# Fitting a nanobody to a hydrophobic patch among charges

This site on an HD domain-containing protein from Ekhidna mixes aromatic and aliphatic side chains with lysines and glutamates. A binder has to cover the greasy surface while leaving each nearby charge either a partner or access to water.

Target sequence: MDSSTIISRVKDYAIEVLSKKLPDNMTYHSINHTLDVVDSAEEIAAKQKIKGDDLEIIQIAAWFHDLGYAKGCENHEQNGANMAREFLSGLSYPPEKIEKIEGCIMATQIPQSPKNNLEKILCDADLMHLAHQDYFKKADLLHKEIETTKFCKIPENEWLRMNQEFLDKHCFFTEYARKNYEVAVKENLKKVRDRLKSWKKAKK

Starting nanobody: QLQLVESGGGLVQAGGSMRLSCAASGTDSVYITGWHRQAPGKQRELVAKIGSLNIDYDDSVKGRFTISRDNTKNTVYLQMNSLKVEDTAVYYCAAIPSAYDPRDYWGQGTQVTVSS

This is the structural model for those sequences.
Amino acid sequence: MDSSTIISRVKDYAIEVLSKKLPDNMTYHSINHTLDVVDSAEEIAAKQKIKGDDLEIIQIAAWFHDLGYAKGCENHEQNGANMAREFLSGLSYPPEKIEKIEGCIMATQIPQSPKNNLEKILCDADLMHLAHQDYFKKADLLHKEIETTKFCKIPENEWLRMNQEFLDKHCFFTEYARKNYEVAVKENLKKVRDRLKSWKKAKK
Amino acid sequence: QLQLVESGGGLVQAGGSMRLSCAASGTDSVYITGWHRQAPGKQRELVAKIGSLNIDYDDSVKGRFTISRDNTKNTVYLQMNSLKVEDTAVYYCAAIPSAYDPRDYWGQGTQVTVSS
Repeated sequence: MDSSTIISRVKDYAIEVLSKKLPDNMTYHSINHTLDVVDSAEEIAAKQKIKGDDLEIIQIAAWFHDLGYAKGCENHEQNGANMAREFLSGLSYPPEKIEKIEGCIMATQIPQSPKNNLEKILCDADLMHLAHQDYFKKADLLHKEIETTKFCKIPENEWLRMNQEFLDKHCFFTEYARKNYEVAVKENLKKVRDRLKSWKKAKK
Repeated sequence: QLQLVESGGGLVQAGGSMRLSCAASGTDSVYITGWHRQAPGKQRELVAKIGSLNIDYDDSVKGRFTISRDNTKNTVYLQMNSLKVEDTAVYYCAAIPSAYDPRDYWGQGTQVTVSS
């Protein structure tokens, strides 16, 4: 089965799961997030001259990386890796490539722990929104998702502090992302800090 | 390097009172969400949950236990009154460890033993 055919089948399956089987309260971990991660992984892979089987592995891993949320929030990375193994084995996909795909998916568990270049690419793609102009829109979606899945309301100032710490500690793994996106992450960090200061002033 | 530190456990007679505290230490900003407990041979169960707008208690502790938060110290307390032998357990505080980690984070626990 050639690369374009396997990618098309993986994409169709992932879209079916994400559109039909995700819980309604997954406002951040939605099909849009997976589409963004696929795009970001392809960008990083292209700029790092990843080709052939390695590119295919990254593309498949990106499509599967959050499908485990269809089976619940806890252990979603392991569930996603298991879904990838089941689907790809059904297509007689090579077991050694399936193992690499599982490794990429598991590396995205926070705190991220990539062991090789392919895993680093997916990890950076998974958090590329930290560098985007719409950072706060996506952070708001995640805020609401956590509140509904944990049944616990988090005050805006505490949410901002949690985001401040995450952005402050974050470093991309790939040379491409570090060179091209770390400044934008620091700009968003500054905006988070400014909002936290403004929140304190607005509090009477 | 996040650490949740529970304190205040120990031995108490039935009918007595005890106050547990949970604080976060280290460089991380976490949000402590409440208390759970685990008796020997049993599953971990919710005791009390505290958010900004909501407090929720297990039915077995309503009216006896009070959860509260001191925002200035980033500390959550569990005041336990009218303790019963069946309240004997290891008490764990729970937190959301970061904005992007969906797992519950747990302290090491503190033993509460209620003697008759």

All structures and binding outcomes here are computed predictions, not measurements. Residues are numbered sequentially, without an antibody numbering scheme.

Initially, the nanobody's CDR3 loop sets A99 and Y100 against the hydrophobic surface, while CDR1 and CDR2 meet the target between K150 and E165. Each design mutates the parent sequence, meaning the best so far, and replaces it only by ranking higher.

## 1. What do D28E, A99K and D101R do together?

They are predicted to weaken binding greatly, leaving no reliable pose. In the parent, binder D28 sits near target E165, A99 rests against target W159, M162 and N163, and D101 touches target I110. A long, charged lysine may not suit alanine's largely nonpolar niche, though any of the mutations could be responsible.

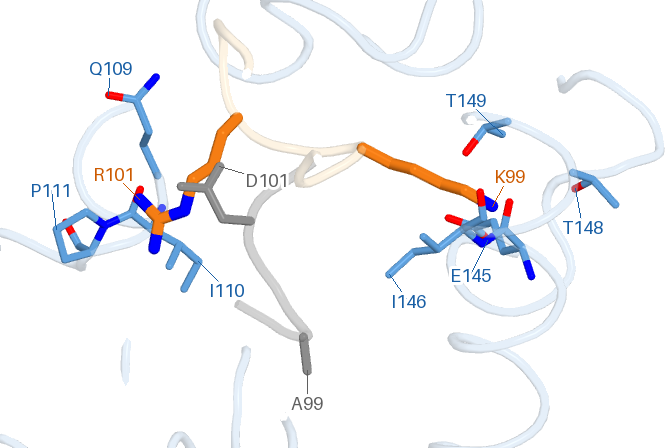
A99K and D101R overlaid on the parent's pose near target I110 and E145, with old side chains gray, new ones orange and target residues blue. Only one of the repeated predictions is pictured each time, with dashes for its possible hydrogen bonds; the text follows the consensus of the predictions, so the two can differ.

## 2. How do T27L, S98K and D101E fare?

This design ranks far lower and cannot be placed with confidence. Binder T27 and S98 only graze the target, the latter at I110, M162 and F166. Lysine may be unwelcome beside those hydrophobic groups, or lengthening binder D101 may disturb its fit against target I110.

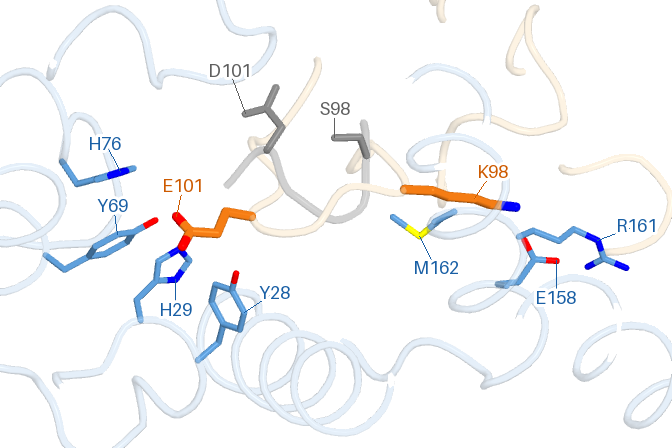
S98K and D101E on the parent's pose, with target Y69, H76 and M162.

## 3. What happens with D104Q in CDR3?

The mutation is computed to be unfavorable. Binder D104 forms a salt bridge with target K150, which neutral glutamine cannot keep. A backbone hydrogen bond to target E74 and new packing of binder P102 against target Y69 apparently fail to compensate.

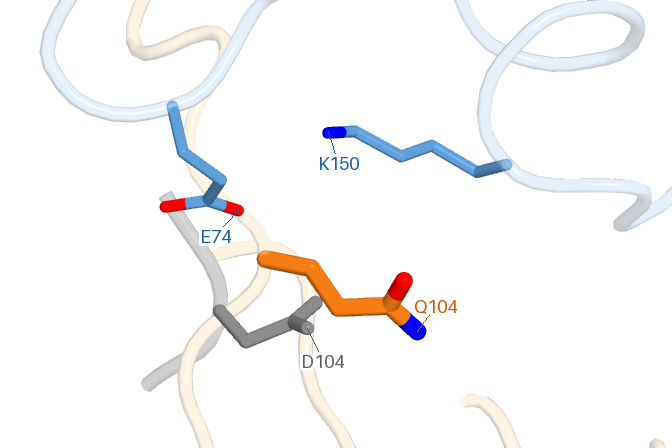
D104Q with target E74 and K150.

## 4. Do T27D and P102D change the ranking?

It stays about level, so neither is kept. Binder D27 gains a salt bridge to target K169, and D102 adds a hydrogen bond to target Y69. Meanwhile, binder S29 and S52 lose backbone hydrogen bonds to target E165 and K153, perhaps cancelling the gains.

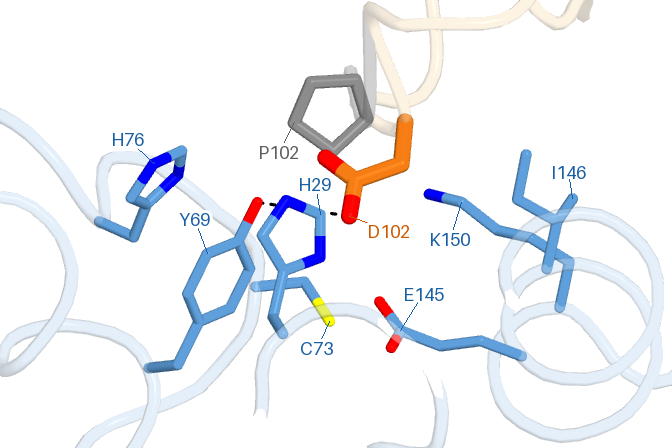
P102D with target Y69, H76 and K150.

## 5. What comes of pairing L53W with D104S?

The pair is far inferior by the score, with no dependable pose. Binder L53 in CDR2 only brushes target K153, and tryptophan adds considerable bulk. Serine also removes the charge that pairs with target K150, a plausible contributor given D104Q.

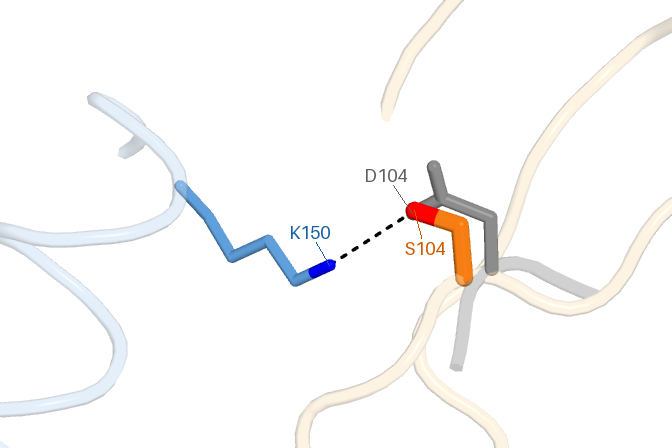
D104S with target K150.

## 6. Where do D28S, Y31T and Y100M land?

They rank far lower, and the binding mode becomes uncertain. Binder Y31 had covered target I154, P155, E158 and M162. Binder Y100 had nestled among target I110, L130, L142 and F166 while hydrogen-bonding to H129. Losing both rings probably outweighs any relief of repulsion between binder D28 and target E165.

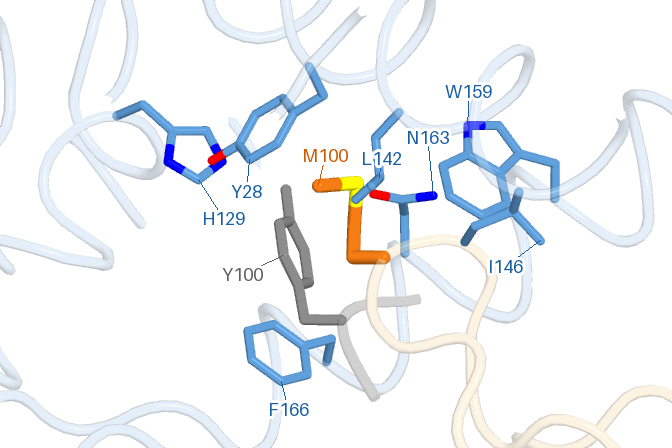
Y100M on the parent's pose, with target H129, L142 and F166.

## 7. Does Y31F make a difference?

Predicted binding is essentially unchanged, and tyrosine stays. Phenylalanine still lies against target I154, P155 and E158, though no longer M162. The hydroxyl therefore seems dispensable in this pose.

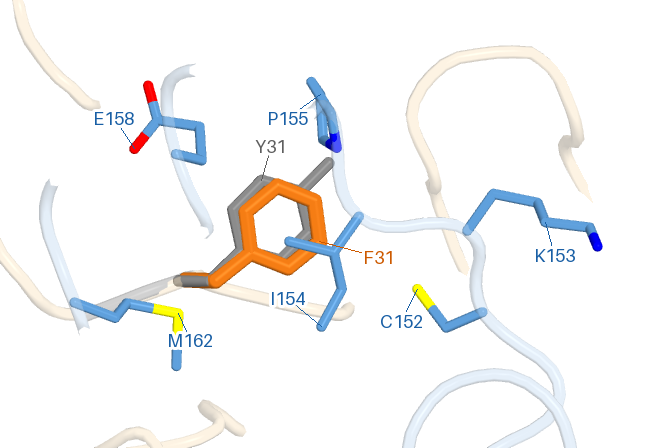
Y31F with target I154, P155, E158 and M162.

## 8. How does the site respond to D104R?

This mutation alone is predicted to weaken binding sharply, and no trustworthy pose emerges. The acid that paired with target K150 becomes a positive group that would repel it. Reversing the charge costs more than neutralizing it with glutamine, which supports an electrostatic explanation.

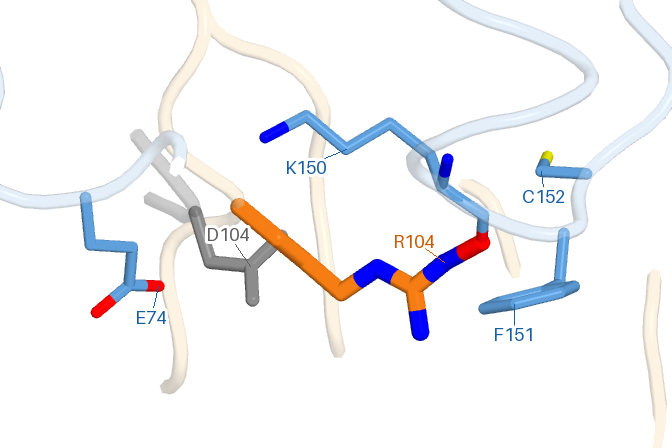
D104R with target E74, K150 and F151.

## 9. What about I50L with S98I?

The design ranks lower. Binder I98 now leans on target F166, but L50 loses a faint contact with target C152. Binder T33 also leaves that cysteine, and S29 and S52 lose their backbone hydrogen bonds. The local hydrophobic gain may come at the expense of CDR1 and CDR2.

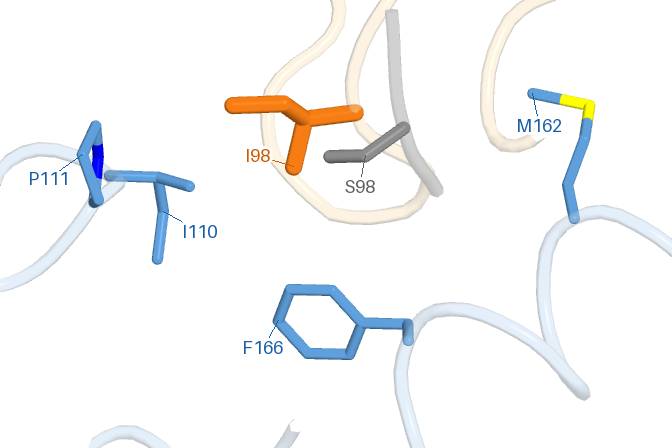
S98I with target I110, M162 and F166.

## 10. Does V30A matter?

It is computed to be about neutral and is not retained. Neither valine nor alanine at this CDR1 position touches the target consistently. New packing of binder I96 against target K150 brings no evident benefit.

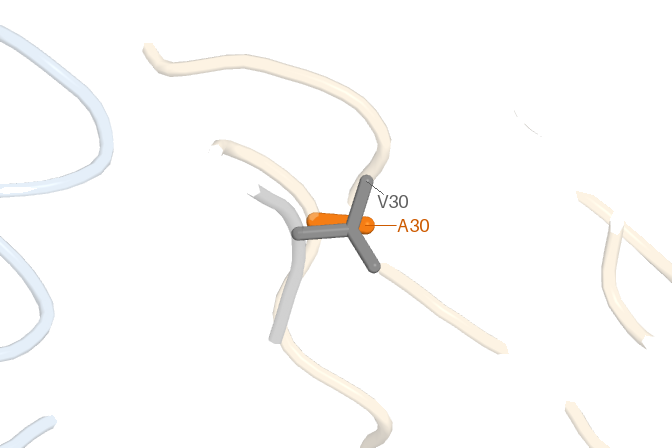
V30A, with no target residue close enough to draw.

## 11. What does A99P do in CDR3?

It is predicted to strengthen binding and joins the parent sequence. Proline keeps alanine's contacts with target W159, M162 and N163 and also reaches F166. Elsewhere, binder P102 gains packing against target Y69 and H76, while binder S52 loses its backbone hydrogen bond. Proline's ring plausibly fills the niche more fully while restricting the loop's flexibility.

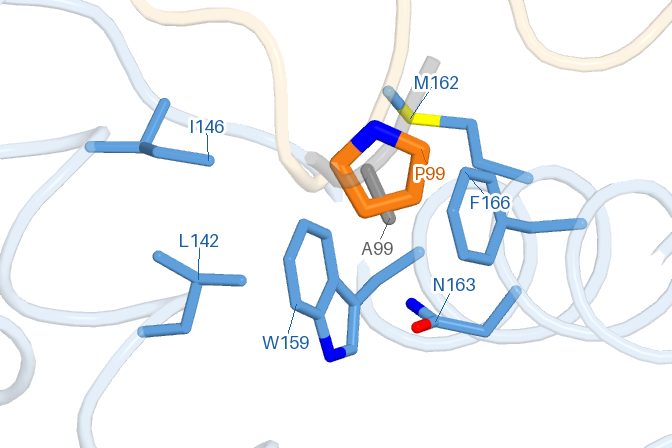
A99P with target W159, M162, N163 and F166.

## 12. How do Y31N, Y100K and D101I compare with the parent?

They are far inferior by the score and yield no credible pose. Binder Y100 occupies a pocket lined by target L127, L130, L142 and F166, where burying lysine's charge should be costly. The binder also loses the Y31 ring and D101 acid, so the cause cannot be isolated.

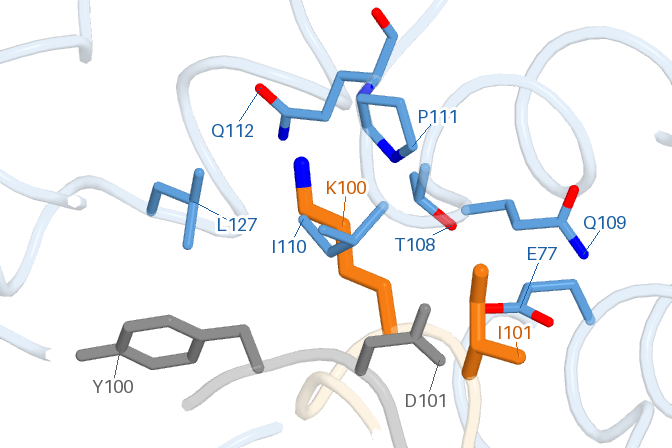
Y100K and D101I on the parent's pose, with target Q109, I110 and L127.

## 13. What follows from V30A, L53V and P99A?

The combination is computed to be unfavorable. Binder position 99 loses target F166, and P102 loses target Y69 and H76, undoing the gains seen with proline. That makes the reversion the likeliest cause, although binder position 30 also gives up a backbone hydrogen bond to target R161. Position 53 has no stable contact either way.

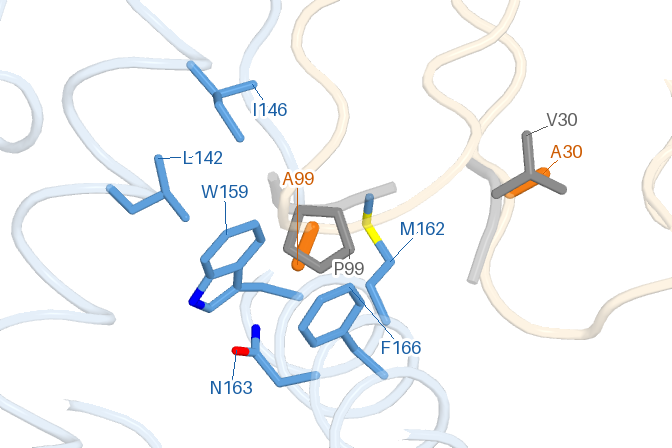
P99A and V30A, with target W159, M162 and F166.

## 14. What is the effect of S52R with P102T?

The design ranks far higher and becomes the parent sequence. In CDR2, S52 had touched target P155. Arginine instead lies along target R161, forms a salt bridge with E165 and makes a backbone hydrogen bond to E158. In CDR3, threonine keeps the backbone bond to target K150 and adds hydrogen bonds to Y69 and H76, which proline's side chain cannot offer.

The pose also shifts, moving binder Y31 off target I154 and P155 and into hydrogen bonds with E158. Both mutations supply plausible polar partners, so neither can take sole credit.

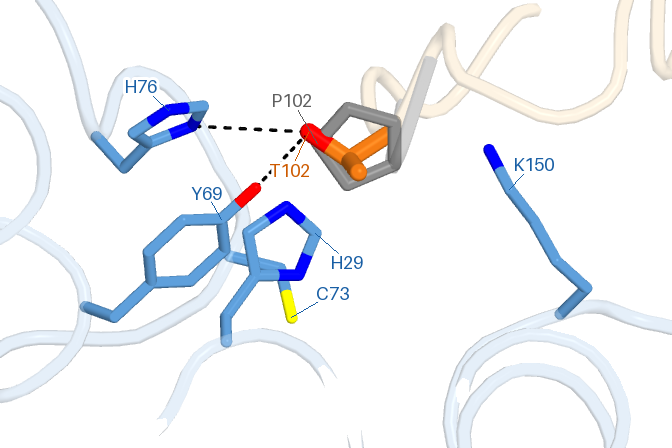
P102T with target Y69, H76 and K150.

## 15. How do V30P, Y31S and S98N play out?

Together they are predicted to strengthen binding, and all carry forward. Binder S31 touches target M162 but gives up tyrosine's hydrogen bonds to E158. Binder N98 settles against target F166, while P30 makes no lasting contact.

Nearby, binder D28 gains a salt bridge to target K169, and I32 gains packing against target C152 and M162. A reshaped CDR1 may seat these neighbors better, though the individual contributions are unresolved.

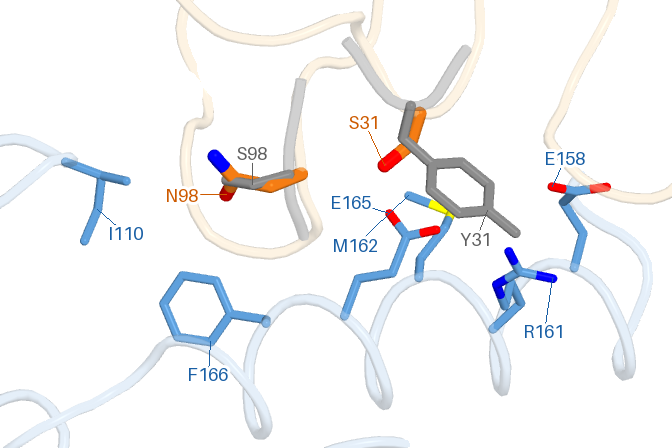
Y31S and S98N with target E158, M162 and F166.

## 16. Do I32L and K49Y shift the balance?

The ranking hardly moves, and the parent stands. Leucine retains target I154, E158 and M162 but loses F151 and C152. Tyrosine at binder position 49 touches target C152 as lysine did, suggesting some latitude at both positions.

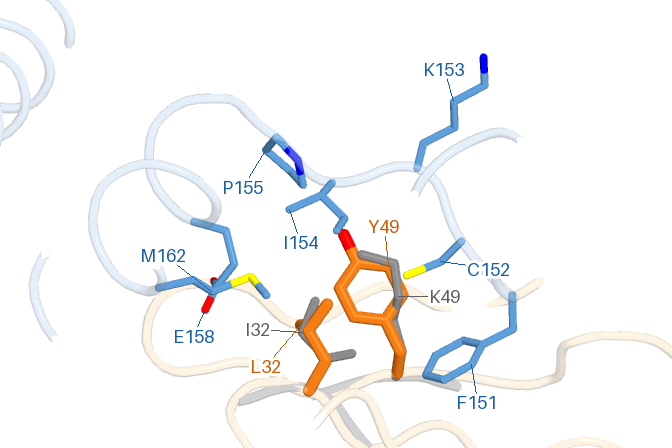
I32L and K49Y with target F151, C152, I154 and M162.

## 17. And K49V on its own?

It is roughly equivalent by the score and is not adopted. Valine only skims target C152, where lysine had packed. Binder L46 loses target F151, and N54 trades a hydrogen bond to target E158 for contact with P155. The lysine appears to contribute little in this pose.

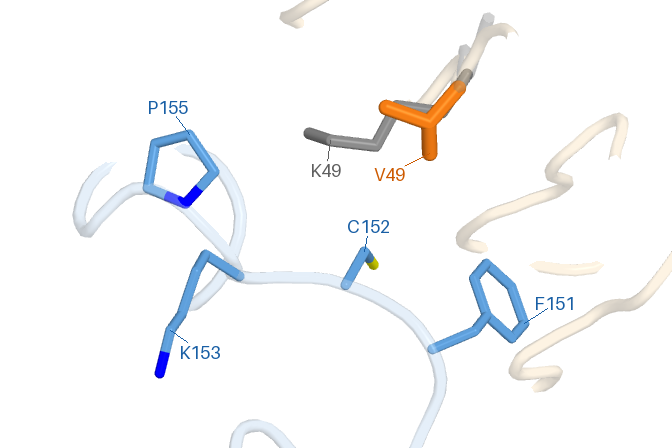
K49V with target F151, C152 and P155.

## What does this target want from a binder?

The best overall is design 15, which ranks far above the start and has a confidently predicted interface. It carries V30P, Y31S, S52R, S98N, A99P and P102T.

Final sequence: QLQLVESGGGLVQAGGSMRLSCAASGTDSPSITGWHRQAPGKQRELVAKIGRLNIDYDDSVKGRFTISRDNTKNTVYLQMNSLKVEDTAVYYCAAIPNPYDTRDYWGQGTQVTVSS

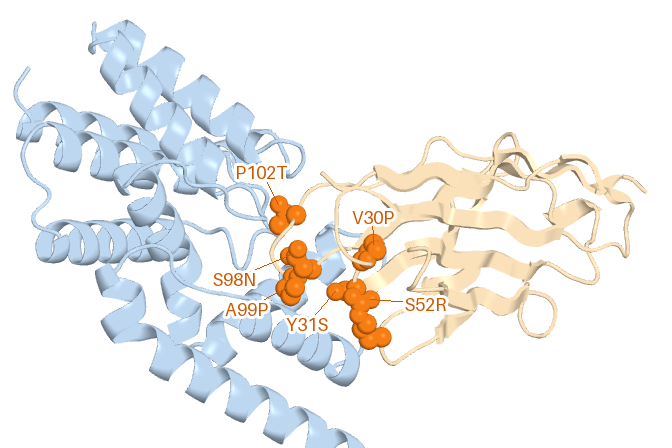
The final complex, with the target pale blue, the binder pale orange and side chains that differ from the start as orange spheres.

The predictions favor a nonpolar core in CDR3: proline at 99 against target W159, M162 and F166, and tyrosine at 100 filling the adjacent pocket and hydrogen-bonding to target H129. Binder I32, I96 and framework residues including L46 and W106 cover target F151.

Around that core, they favor complementary polar groups. An acid at binder position 104, facing target K150, has the most direct support. Arginine at 52 for target E165 and threonine at 102 for target Y69 are supported as a pair. In the resulting pose, a small residue at 31 is favored together with P30 and N98, with binder D28 reaching target K169. Position 49 tolerates varied side chains.

The predictions argue against neutralizing or reversing binder D104. They also disfavor lysine at 98 through 100 and replacement of Y100 or D101, although those changes appear only alongside other mutations. Finally, a new contact is not enough to raise predicted affinity, especially when neighboring loops lose theirs.